# Substitutions in an antibody against a Cucumis LOB domain-containing protein

Target sequence: MQKHNNGVLQGTPACAACKHQRKKCHETCPLAPYFPAERNREFQAVHKVFGVSNVTKMVKNVREEDKRKAVDSLIWEAVCRQNDPVLGPYGEYKRVLEEMLYLVSGGNLEL

Starting antibody Fv: VH: EVQLQQSGTVLARPGTSVKMSCKASGYSSISNLMHWVKQRPGQGLEWIGSINVYSGYTNYKQKFKGKAKLTAVTSASTAYMEVNSLTNEDSAVYYCTRNGLGLDLAYWGQGTLVTVSA VL: DIQMTQTTSSLSASLGDRVTIGCRASQDITNDLNWYQQKPDGAVRLLIYYADDLDSGVPSRFSGSGSGTHFSLTISNLEQEDIGTYFCHQDYSTLFTFGSGTKLEIK

Folding the sequences together gives this model.
């Protein structure tokens, strides 16, 4: 007896995570508060980079008051890795650092 | 509000190269990737590759490696594609396109028509 | 590479009709499927992303459905401006592929 779980919560759209997993979205879903159906593009980024199970573990492993900040950070990290799979966030850090050093030097680029 | 303006029609001879441009204007802080898409007359869309316009990192479909070269000048908000060793099979409209937050291609240039004939 | 198949290469329909365009992926791509409209003049526009999310400014008569390997685009109450060619596109892989397109004509 096998069931292909393509559940969508009746009466309301499943959150992006449950839509991805093709399962019903229950009121206790750990990701629904952070990835409602309106945030499908954000969720697409994080599931491609981290996977749903890893995102869920990361969110569960922080204090309730910090979960939204953790999600925002994961989204940013995922976008960085999509934009640059070699350097990811490190590439963005280097770019910002070089911009800051240029501005501080008054536009004179020295090593 | 992002707008992509591509360079004009090119008539080229076989064996030569063409370099076309795609200038971005308007506010765009969401994605660093610019994609290029080929469409031969009466045919569908074919993804060529992408470039990160800040880092220069490129990703190509295998058949276009060595055939197409993607570059960018970040200060000019302009990406370029050079197609070398032109043949009739390279006659196509070439689009630049850009994703936003997701990988869906939300912004498209008007296309550059390249015609290769002897 | 992930192959995207649009079996129907062209459709002819009347104003006010409901049409459905299919797209099949060669492997499970979850919901990472987008739909584009190309007008007769060549202009390309995003319609649907993430299988069934309507892009901003796209008329609500367009809708997407499906997941995994089978997807469809439905146009209800067909209008003259809907003439064009419709392409599916997978972004599950960073090596993007498109369906071959379905040309829609109004008779």
């Amino acid at each position: 007896m096998q069931k292909h779980n393509n559940g969508v919560l009746q009466g309301t759209p499943a959150c992006a995570a449950c839509k991805h997993q093709r399962k019903k979205c229950h009121e206790t879903c750990p990701l629904a508060p952070y990835f409602p159906a309106e945030r499908n593009r954000e969720f697409q980024a994080v599931h491609k980079v981290f996977g749903v199970s890893n995102v869920t573990k990361m969110v569960k492993n922080v204090r309730e008051e910090d979960k939204r900040k953790a999600v925002d950070s994961l989204i940013w990290e995922a976008v960085c890795r999509q934009n640059d799979p070699v350097l990811g966030p490190y590439g963005e850090y280097k770019r910002v650092l070089e911009e800051m050093l240029y501005l501080v030097s008054g536009g004179n680029l020295e090593l | 509000e992002v707008q992509l303006q591509q360079s004009g029609t090119v008539l080229a001879r076989p064996g030569t190269s063409v370099k076309m441009s795609c200038k971005a204007s308007g506010y765009s802080s969401i994605s660093n990737l610019m994609h290029w898409v080929k469409q031969r007359p009466g045919q569908g869309l074919e993804w060529i590759g992408s470039i990160n316009v800040y880092s220069g990192y490129t990703n190509y479909k295998q058949k276009f490696k060595g055939k197409a070269k993607l570059t960018a000048v970040t200060s000019a908000s302009t990406a370029y594609m050079e197609v070398n060793s032109l043949t009739n099979e390279d006659s196509a409209v070439y689009y630049c396109t850009r994703n936003g937050l997701g990988l869906d291609l939300a912004y498209w240039g008007q296309g550059t028509l390249v015609t290769v004939s002897a | 590479d992930i192959q995207m198949t649009q079996t129907t290469s062209s459709l002819s329909a009347s104003l006010g009709d409901r049409v459905t365009i299919g797209c099949r992926a060669s492997q499970d791509i979850t919901n990472d499927l987008n739909w584009y409209q190309q007008k007769p003049d060549g202009a390309v526009r995003l319609l649907i992303y993430y299988a069934d999310d309507l892009d901003s400014g796209v008329p609500s008569r367009f809708s997407g459905s499906g997941s995994g390997t089978h997807f469809s685009l439905t146009i209800s109450n067909l209008e003259q401006e809907d003439i064009g060619t419709y392409f599916c596109h997978q972004d599950y892989s960073t090596l993007f592929t498109f369906g071959s397109g379905t040309k829609l004509e109004i008779k």

The site on the target, a LOB domain-containing protein from Cucumis, was mostly helical. Basic target residues Lys19, Arg22, Arg41 and Lys48 faced antibody aspartates, mainly from the light chain, while heavy-chain loops covered target Gln82 to Val86 and Arg95. Numbering runs sequentially along each chain.

All structures and binding outcomes here were predicted from modelled complexes, not measured. Each variant was built on and compared with the incumbent, the best design so far.

## Heavy-chain Leu33Ile and Tyr57Thr, light-chain Asp55Asn

Heavy-chain Leu33 rested against target Asn83, and heavy-chain Tyr57 against target Pro85 and Val86. Light-chain Asp55 formed a salt bridge with target Arg41.

The variant ranked lower and was dropped. Isoleucine kept its contact, but threonine made no lasting one, and asparagine offered only a hydrogen bond. Lost aromatic packing, lost charge or both probably mattered.

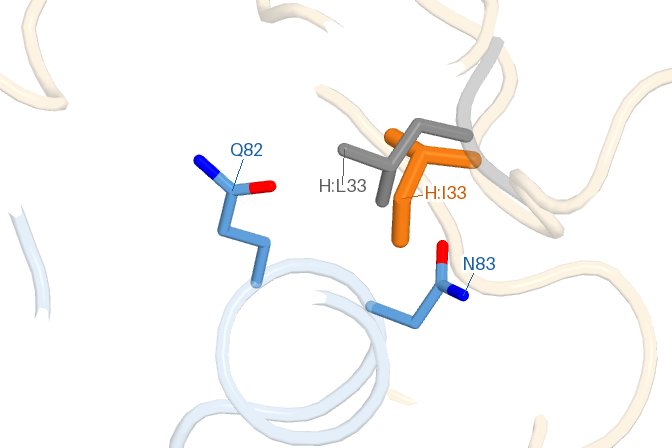
Heavy-chain Leu33Ile, with the old side chain gray, the new one orange, and target Gln82 and Asn83 blue. Dashes in these pictures mark polar contacts in a single prediction; some don't hold up in repeat predictions, and the text doesn't count them.

## Heavy-chain Gly102Thr, light-chain Ser93Thr

Heavy-chain Gly102 grazed target Arg41 and Gln44; light-chain Ser93 had no consistent partner.

Predicted affinity was essentially unchanged, so the incumbent stayed. Heavy-chain Thr102 lay against both target residues and hydrogen-bonded to the arginine, while light-chain Thr93 remained unengaged. Losses elsewhere, including heavy-chain Leu103 against target Lys48, may have offset the gains.

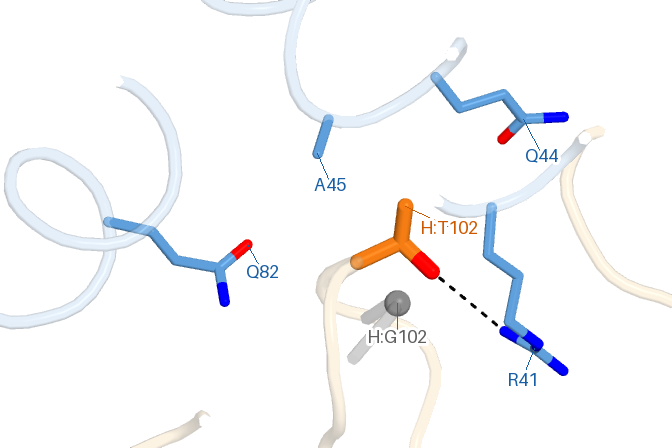
Heavy-chain Gly102Thr beside target Arg41, Gln44, Ala45 and Gln82.

## Heavy-chain Leu101Phe, light-chain Asp52Leu and Asp91Gln

Heavy-chain Leu101 touched target Arg41 and Glu42. Light-chain Asp52 paired with target Lys19, and light-chain Asp91 engaged target Lys48 and Gln44.

The modelled interface deteriorated, and nothing was kept. The antibody could not be placed reliably, leaving its new contacts unknown. Removing carboxylates that faced lysines was a plausible cause.

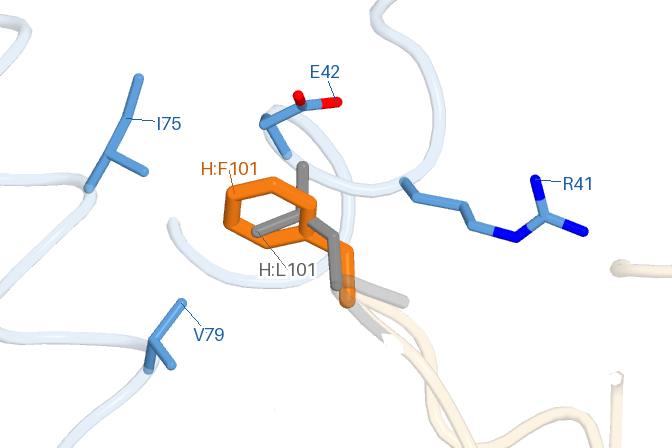
Heavy-chain Leu101Phe with target Arg41, Glu42, Ile75 and Val79.

## Heavy-chain Tyr57Phe and Asp104Glu, light-chain Tyr50Thr

Heavy-chain Tyr57 covered target Pro85 and Val86, and heavy-chain Asp104 paired with target Arg41. Light-chain Tyr50 spanned target Lys19, Asn40 and Gln44.

This variant ranked far lower and was discarded, with no dependable binding geometry. Threonine probably could not replace the broad ring, and glutamate, though still acidic, may have misplaced the charge.

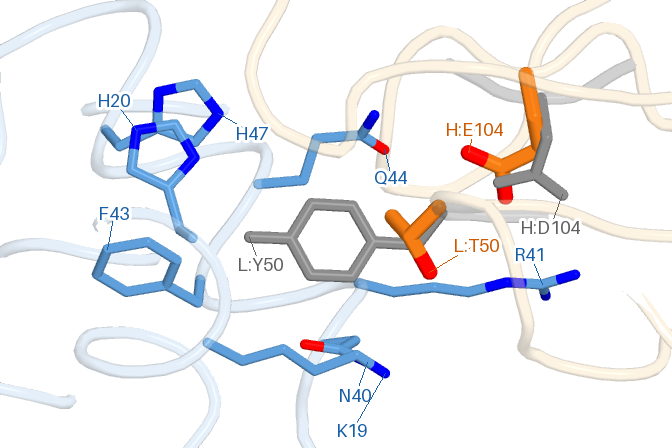
Light-chain Tyr50Thr and heavy-chain Asp104Glu near target Lys19, Asn40, Arg41 and Gln44.

## Heavy-chain Ser55Lys, light-chain Asp28Glu and Tyr50Arg

Heavy-chain Ser55 brushed target Asp84, light-chain Asp28 paired with target Arg22, and light-chain Tyr50 lay across target Lys19, Asn40 and Gln44.

Predicted affinity decreased sharply, and the incumbent stood. The complex was too uncertain to interpret, although an arginine beside target Lys19 could have brought repulsion while sacrificing ring packing.

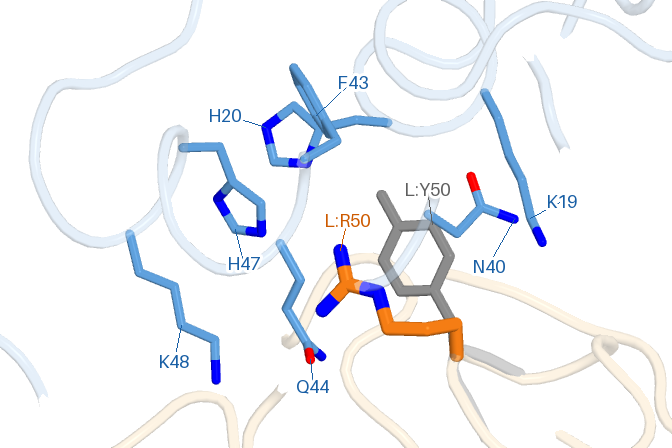
Light-chain Tyr50Arg, laid onto the earlier design's pose, near target Lys19, Asn40 and Gln44.

## Heavy-chain Leu33Thr and Asp104Gln, light-chain Asp32Ser

Heavy-chain Leu33 touched target Asn83, and heavy-chain Asp104 paired with target Arg41. Light-chain Asp32 bridged to target Lys48 and hydrogen-bonded to target Gln44.

These substitutions were expected to hurt badly and were rejected. No trustworthy arrangement emerged. Neutral polar side chains can hydrogen-bond but cannot form salt bridges, which may explain the loss.

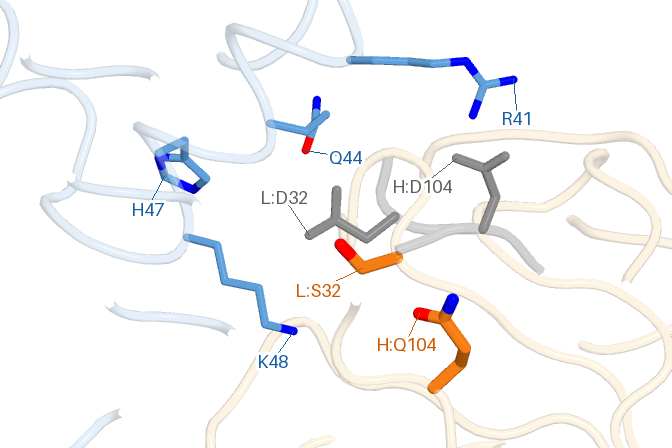
Light-chain Asp32Ser and heavy-chain Asp104Gln with target Arg41, Gln44, His47 and Lys48.

## Heavy-chain Asn52Gly and Gly102Val

Heavy-chain Asn52 hydrogen-bonded to the backbone of target Asn83, while heavy-chain Gly102 skimmed target Arg41 and Gln44.

The pair ranked lower and was set aside. Valine fitted against target Arg41, Gln44 and Ala45, but glycine lost the hydrogen bond, and heavy-chain Ser31 also released target Asn83. The extra packing apparently did not compensate.

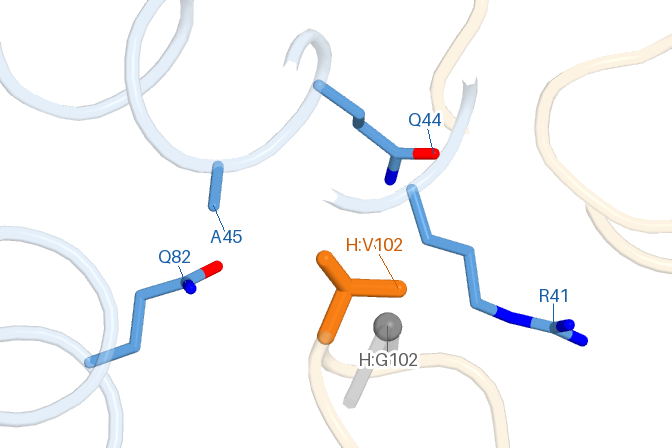
Heavy-chain Gly102Val beside target Arg41, Gln44, Ala45 and Gln82.

## Heavy-chain Tyr54His, light-chain Asp52Lys

Heavy-chain Tyr54 leaned on target Arg95, and light-chain Asp52 paired with target Lys19.

The modelled interface deteriorated severely, leaving the starting design as incumbent. No new contacts could be assigned with confidence. Charge reversal opposite target Lys19 was a likely contributor, though histidine's share was unknown.

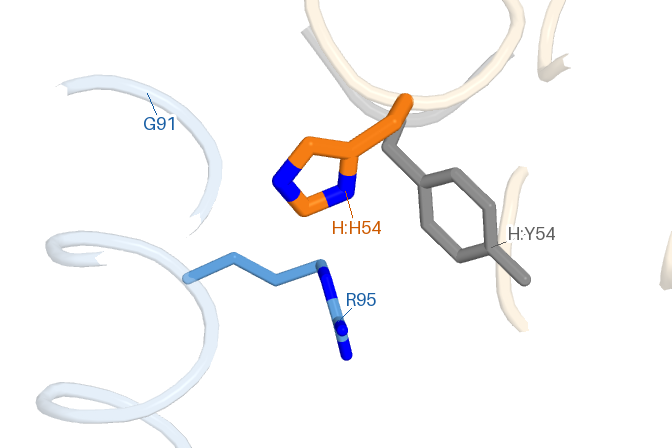
Heavy-chain Tyr54His with target Gly91 and Arg95.

## Heavy-chain Asn32Arg and Asn52Ser, light-chain Asp32Glu

Both heavy-chain asparagines engaged target Asn83. Light-chain Asp32 held target Gln44 and Lys48.

Predicted affinity increased greatly, and all three substitutions were carried forward. Light-chain Glu32 kept its partners and added a hydrogen bond to target His47, plausibly through its longer reach. Heavy-chain Ser52 preserved the bond to the target backbone and also touched target Asp84. Heavy-chain Arg32 made only glancing contact, but nearby heavy-chain Ser29 and Ser31 gained hydrogen bonds to target Arg95 and Glu92, respectively. No substitution could be credited alone.

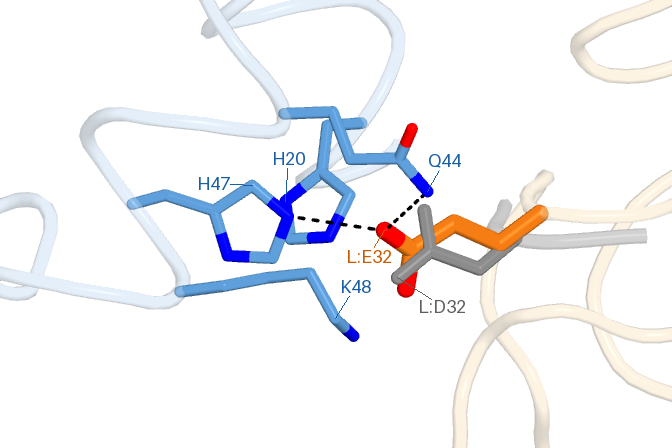
Light-chain Asp32Glu among target His20, Gln44, His47 and Lys48.

## Heavy-chain Leu33Tyr, light-chain Asp55Asn

In the new incumbent, heavy-chain Leu33 met target Asn83 through packing and a backbone hydrogen bond. Light-chain Asp55 still paired with target Arg41.

Ranking far lower, this variant was dropped. Its placement was unreliable; tyrosine may have crowded target Asn83, while asparagine again removed a complementary charge.

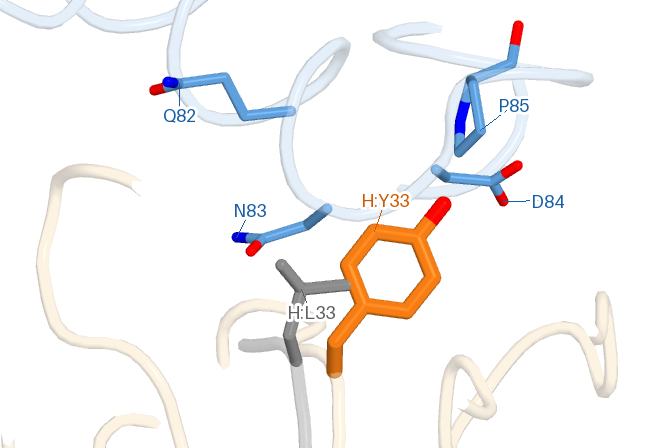
Heavy-chain Leu33Tyr beside target Gln82, Asn83, Asp84 and Pro85.

## Heavy-chain Tyr54Arg and Leu103Phe

Heavy-chain Tyr54 now nestled among target Leu87, Gly91, Lys94, Arg95 and Glu98. Heavy-chain Leu103 lay against target Lys48 and Gln82, its backbone bonded to target Gln44.

The variant ranked about level and was not adopted. The antibody shifted, and the arginine formed salt bridges with target Glu92 and Glu99 but approached the like charge of target Arg95. Phenylalanine retained leucine's packing partners. Repulsion and lost hydrogen bonds may have cancelled the new attraction.

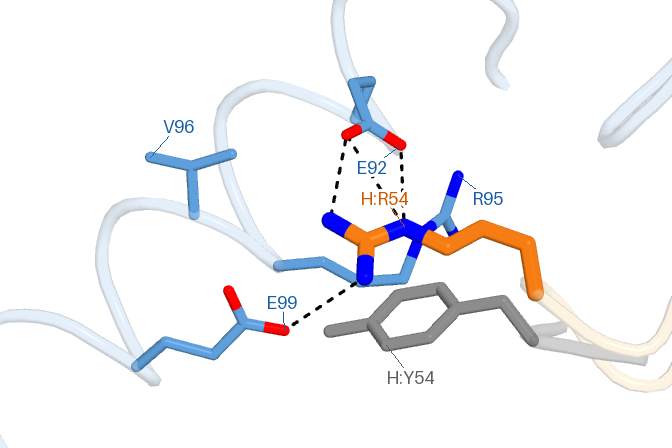
Heavy-chain Tyr54Arg, with the old binder laid onto the new pose, near target Glu92, Arg95 and Glu99.

## Heavy-chain Arg32Lys, light-chain Asp91Lys

Heavy-chain Arg32 grazed target Val79 and Asn83. In this incumbent, light-chain Asp91 hydrogen-bonded to target Gln44.

Predicted affinity decreased, so neither was kept. Both lysines scarcely reached the target, and heavy-chain hydrogen bonds to target Asn83 and Glu92 disappeared. Placing light-chain Lys91 near target Lys48 was probably also unfavorable.

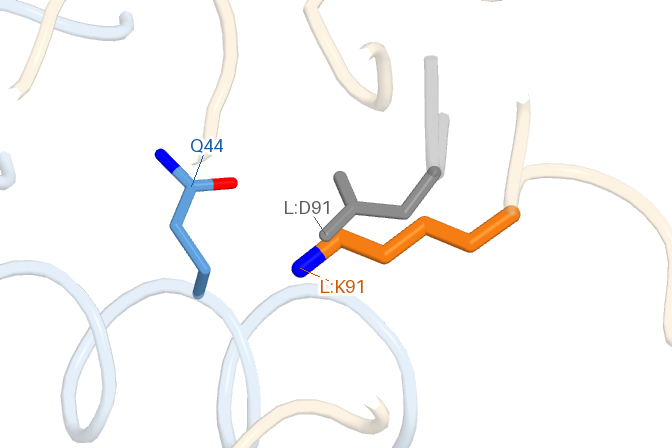
Light-chain Asp91Lys with target Gln44.

## Heavy-chain Leu103Tyr, light-chain Tyr50Phe and Asp52Thr

Heavy-chain Leu103 contacted target Gln44, Lys48 and Gln82. Light-chain Tyr50 covered target Asn40 and Gln44, and light-chain Asp52 paired with target Lys19.

The combination was expected to hurt, and the incumbent remained. The new tyrosine hydrogen-bonded to target Gln82, and phenylalanine preserved the ring contacts. Threonine, however, reduced the salt bridge to a hydrogen bond. Together with bonds lost at target Glu92 and Arg95, this may have outweighed the gain.

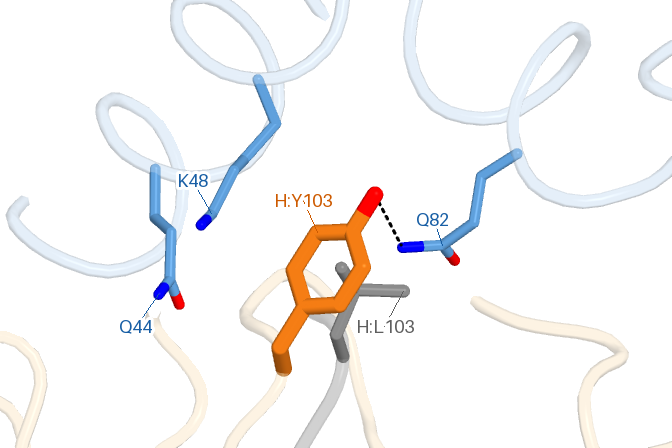
Heavy-chain Leu103Tyr among target Gln44, Lys48 and Gln82.

## Heavy-chain Gly100Tyr and Gly102Ser

Heavy-chain Gly100 had no persistent contact, and heavy-chain Gly102 only brushed target Arg41, Gln44 and Gln82.

The modelled interface improved, making this variant the incumbent. Serine settled against target Arg41, which tyrosine merely grazed. Heavy-chain Ile30 and Arg32 gained backbone hydrogen bonds to target Asn83, while heavy-chain Ser29 and Ser31 lost bonds. Replacing flexible glycines may have steadied the loop, but the contacts alone did not explain the improvement.

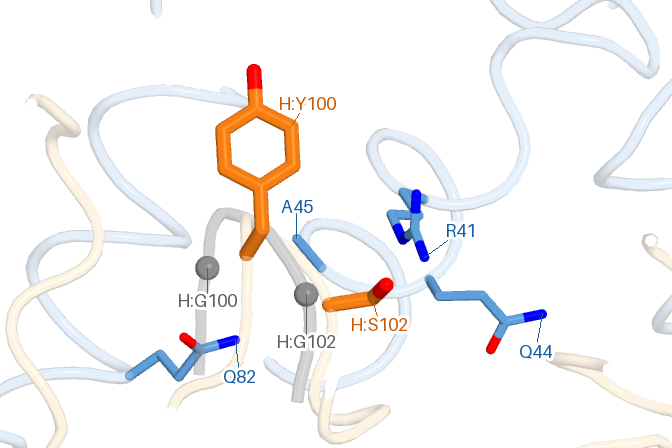
Heavy-chain Gly102Ser and Gly100Tyr near target Arg41, Gln44, Ala45 and Gln82.

## Heavy-chain Tyr54Phe and Asp104Asn, light-chain Asp91Glu

Heavy-chain Tyr54 rested on target Arg95. Heavy-chain Asp104 and light-chain Asp91 formed salt bridges with target Arg41 and Lys48, respectively.

Predicted affinity decreased steeply, and the variant was rejected. Phenylalanine packed more broadly, but asparagine kept only a hydrogen bond to target Arg41, and glutamate only a backbone bond to target Lys48. The lost salt bridges were the likeliest cause, suggesting that a charge's placement mattered as well as its sign.

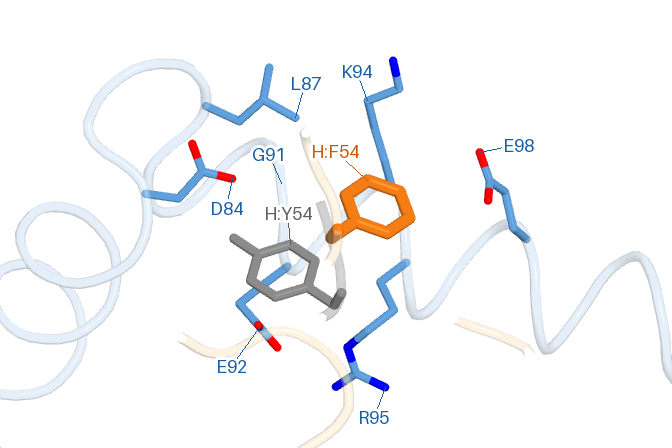
Heavy-chain Tyr54Phe among target Leu87, Gly91, Lys94, Arg95 and Glu98.

## The final design and what the target wants

Best design overall: VH: EVQLQQSGTVLARPGTSVKMSCKASGYSSISRLMHWVKQRPGQGLEWIGSISVYSGYTNYKQKFKGKAKLTAVTSASTAYMEVNSLTNEDSAVYYCTRNYLSLDLAYWGQGTLVTVSA VL: DIQMTQTTSSLSASLGDRVTIGCRASQDITNELNWYQQKPDGAVRLLIYYADDLDSGVPSRFSGSGSGTHFSLTISNLEQEDIGTYFCHQDYSTLFTFGSGTKLEIK

It carried heavy-chain Asn32Arg, Asn52Ser, Gly100Tyr and Gly102Ser with light-chain Asp32Glu. It ranked far higher than the start, and its interface was modelled with confidence.

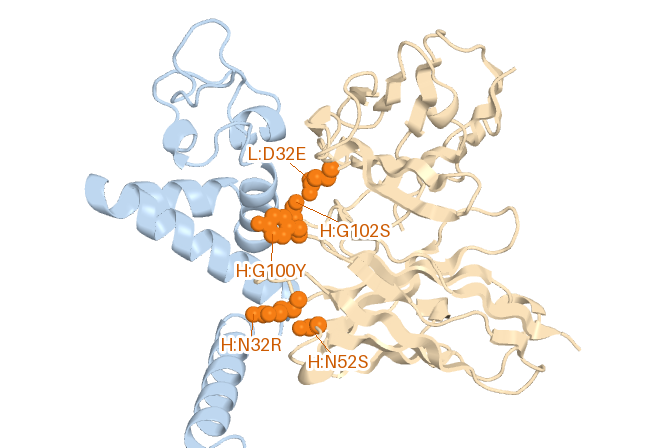
The final complex, with the target pale blue, the antibody pale orange and side chains that differ from the start as orange spheres.

The predictions favored well-placed acids opposite the target's basic residues: heavy-chain Asp104 and light-chain Asp55 at target Arg41, light-chain Asp52 at target Lys19, and light-chain Glu32 and Asp91 at target Lys48. Packing came from aromatic light-chain Tyr50 on target Gln44, aromatic heavy-chain Tyr57 on target Pro85 and Val86, and aliphatic heavy-chain Leu33 and Leu103 around target Gln82. Small polar serines suited heavy-chain positions 52 and 102, accompanied by heavy-chain Tyr100 and by heavy-chain Arg32, which finally paired with target Glu92.

Because substitutions always came in groups, these preferences remained inferences. The predictions argued against neutralizing or reversing the acids, removing the rings at light-chain 50 and heavy-chain 57, or trading a salt bridge for extra packing.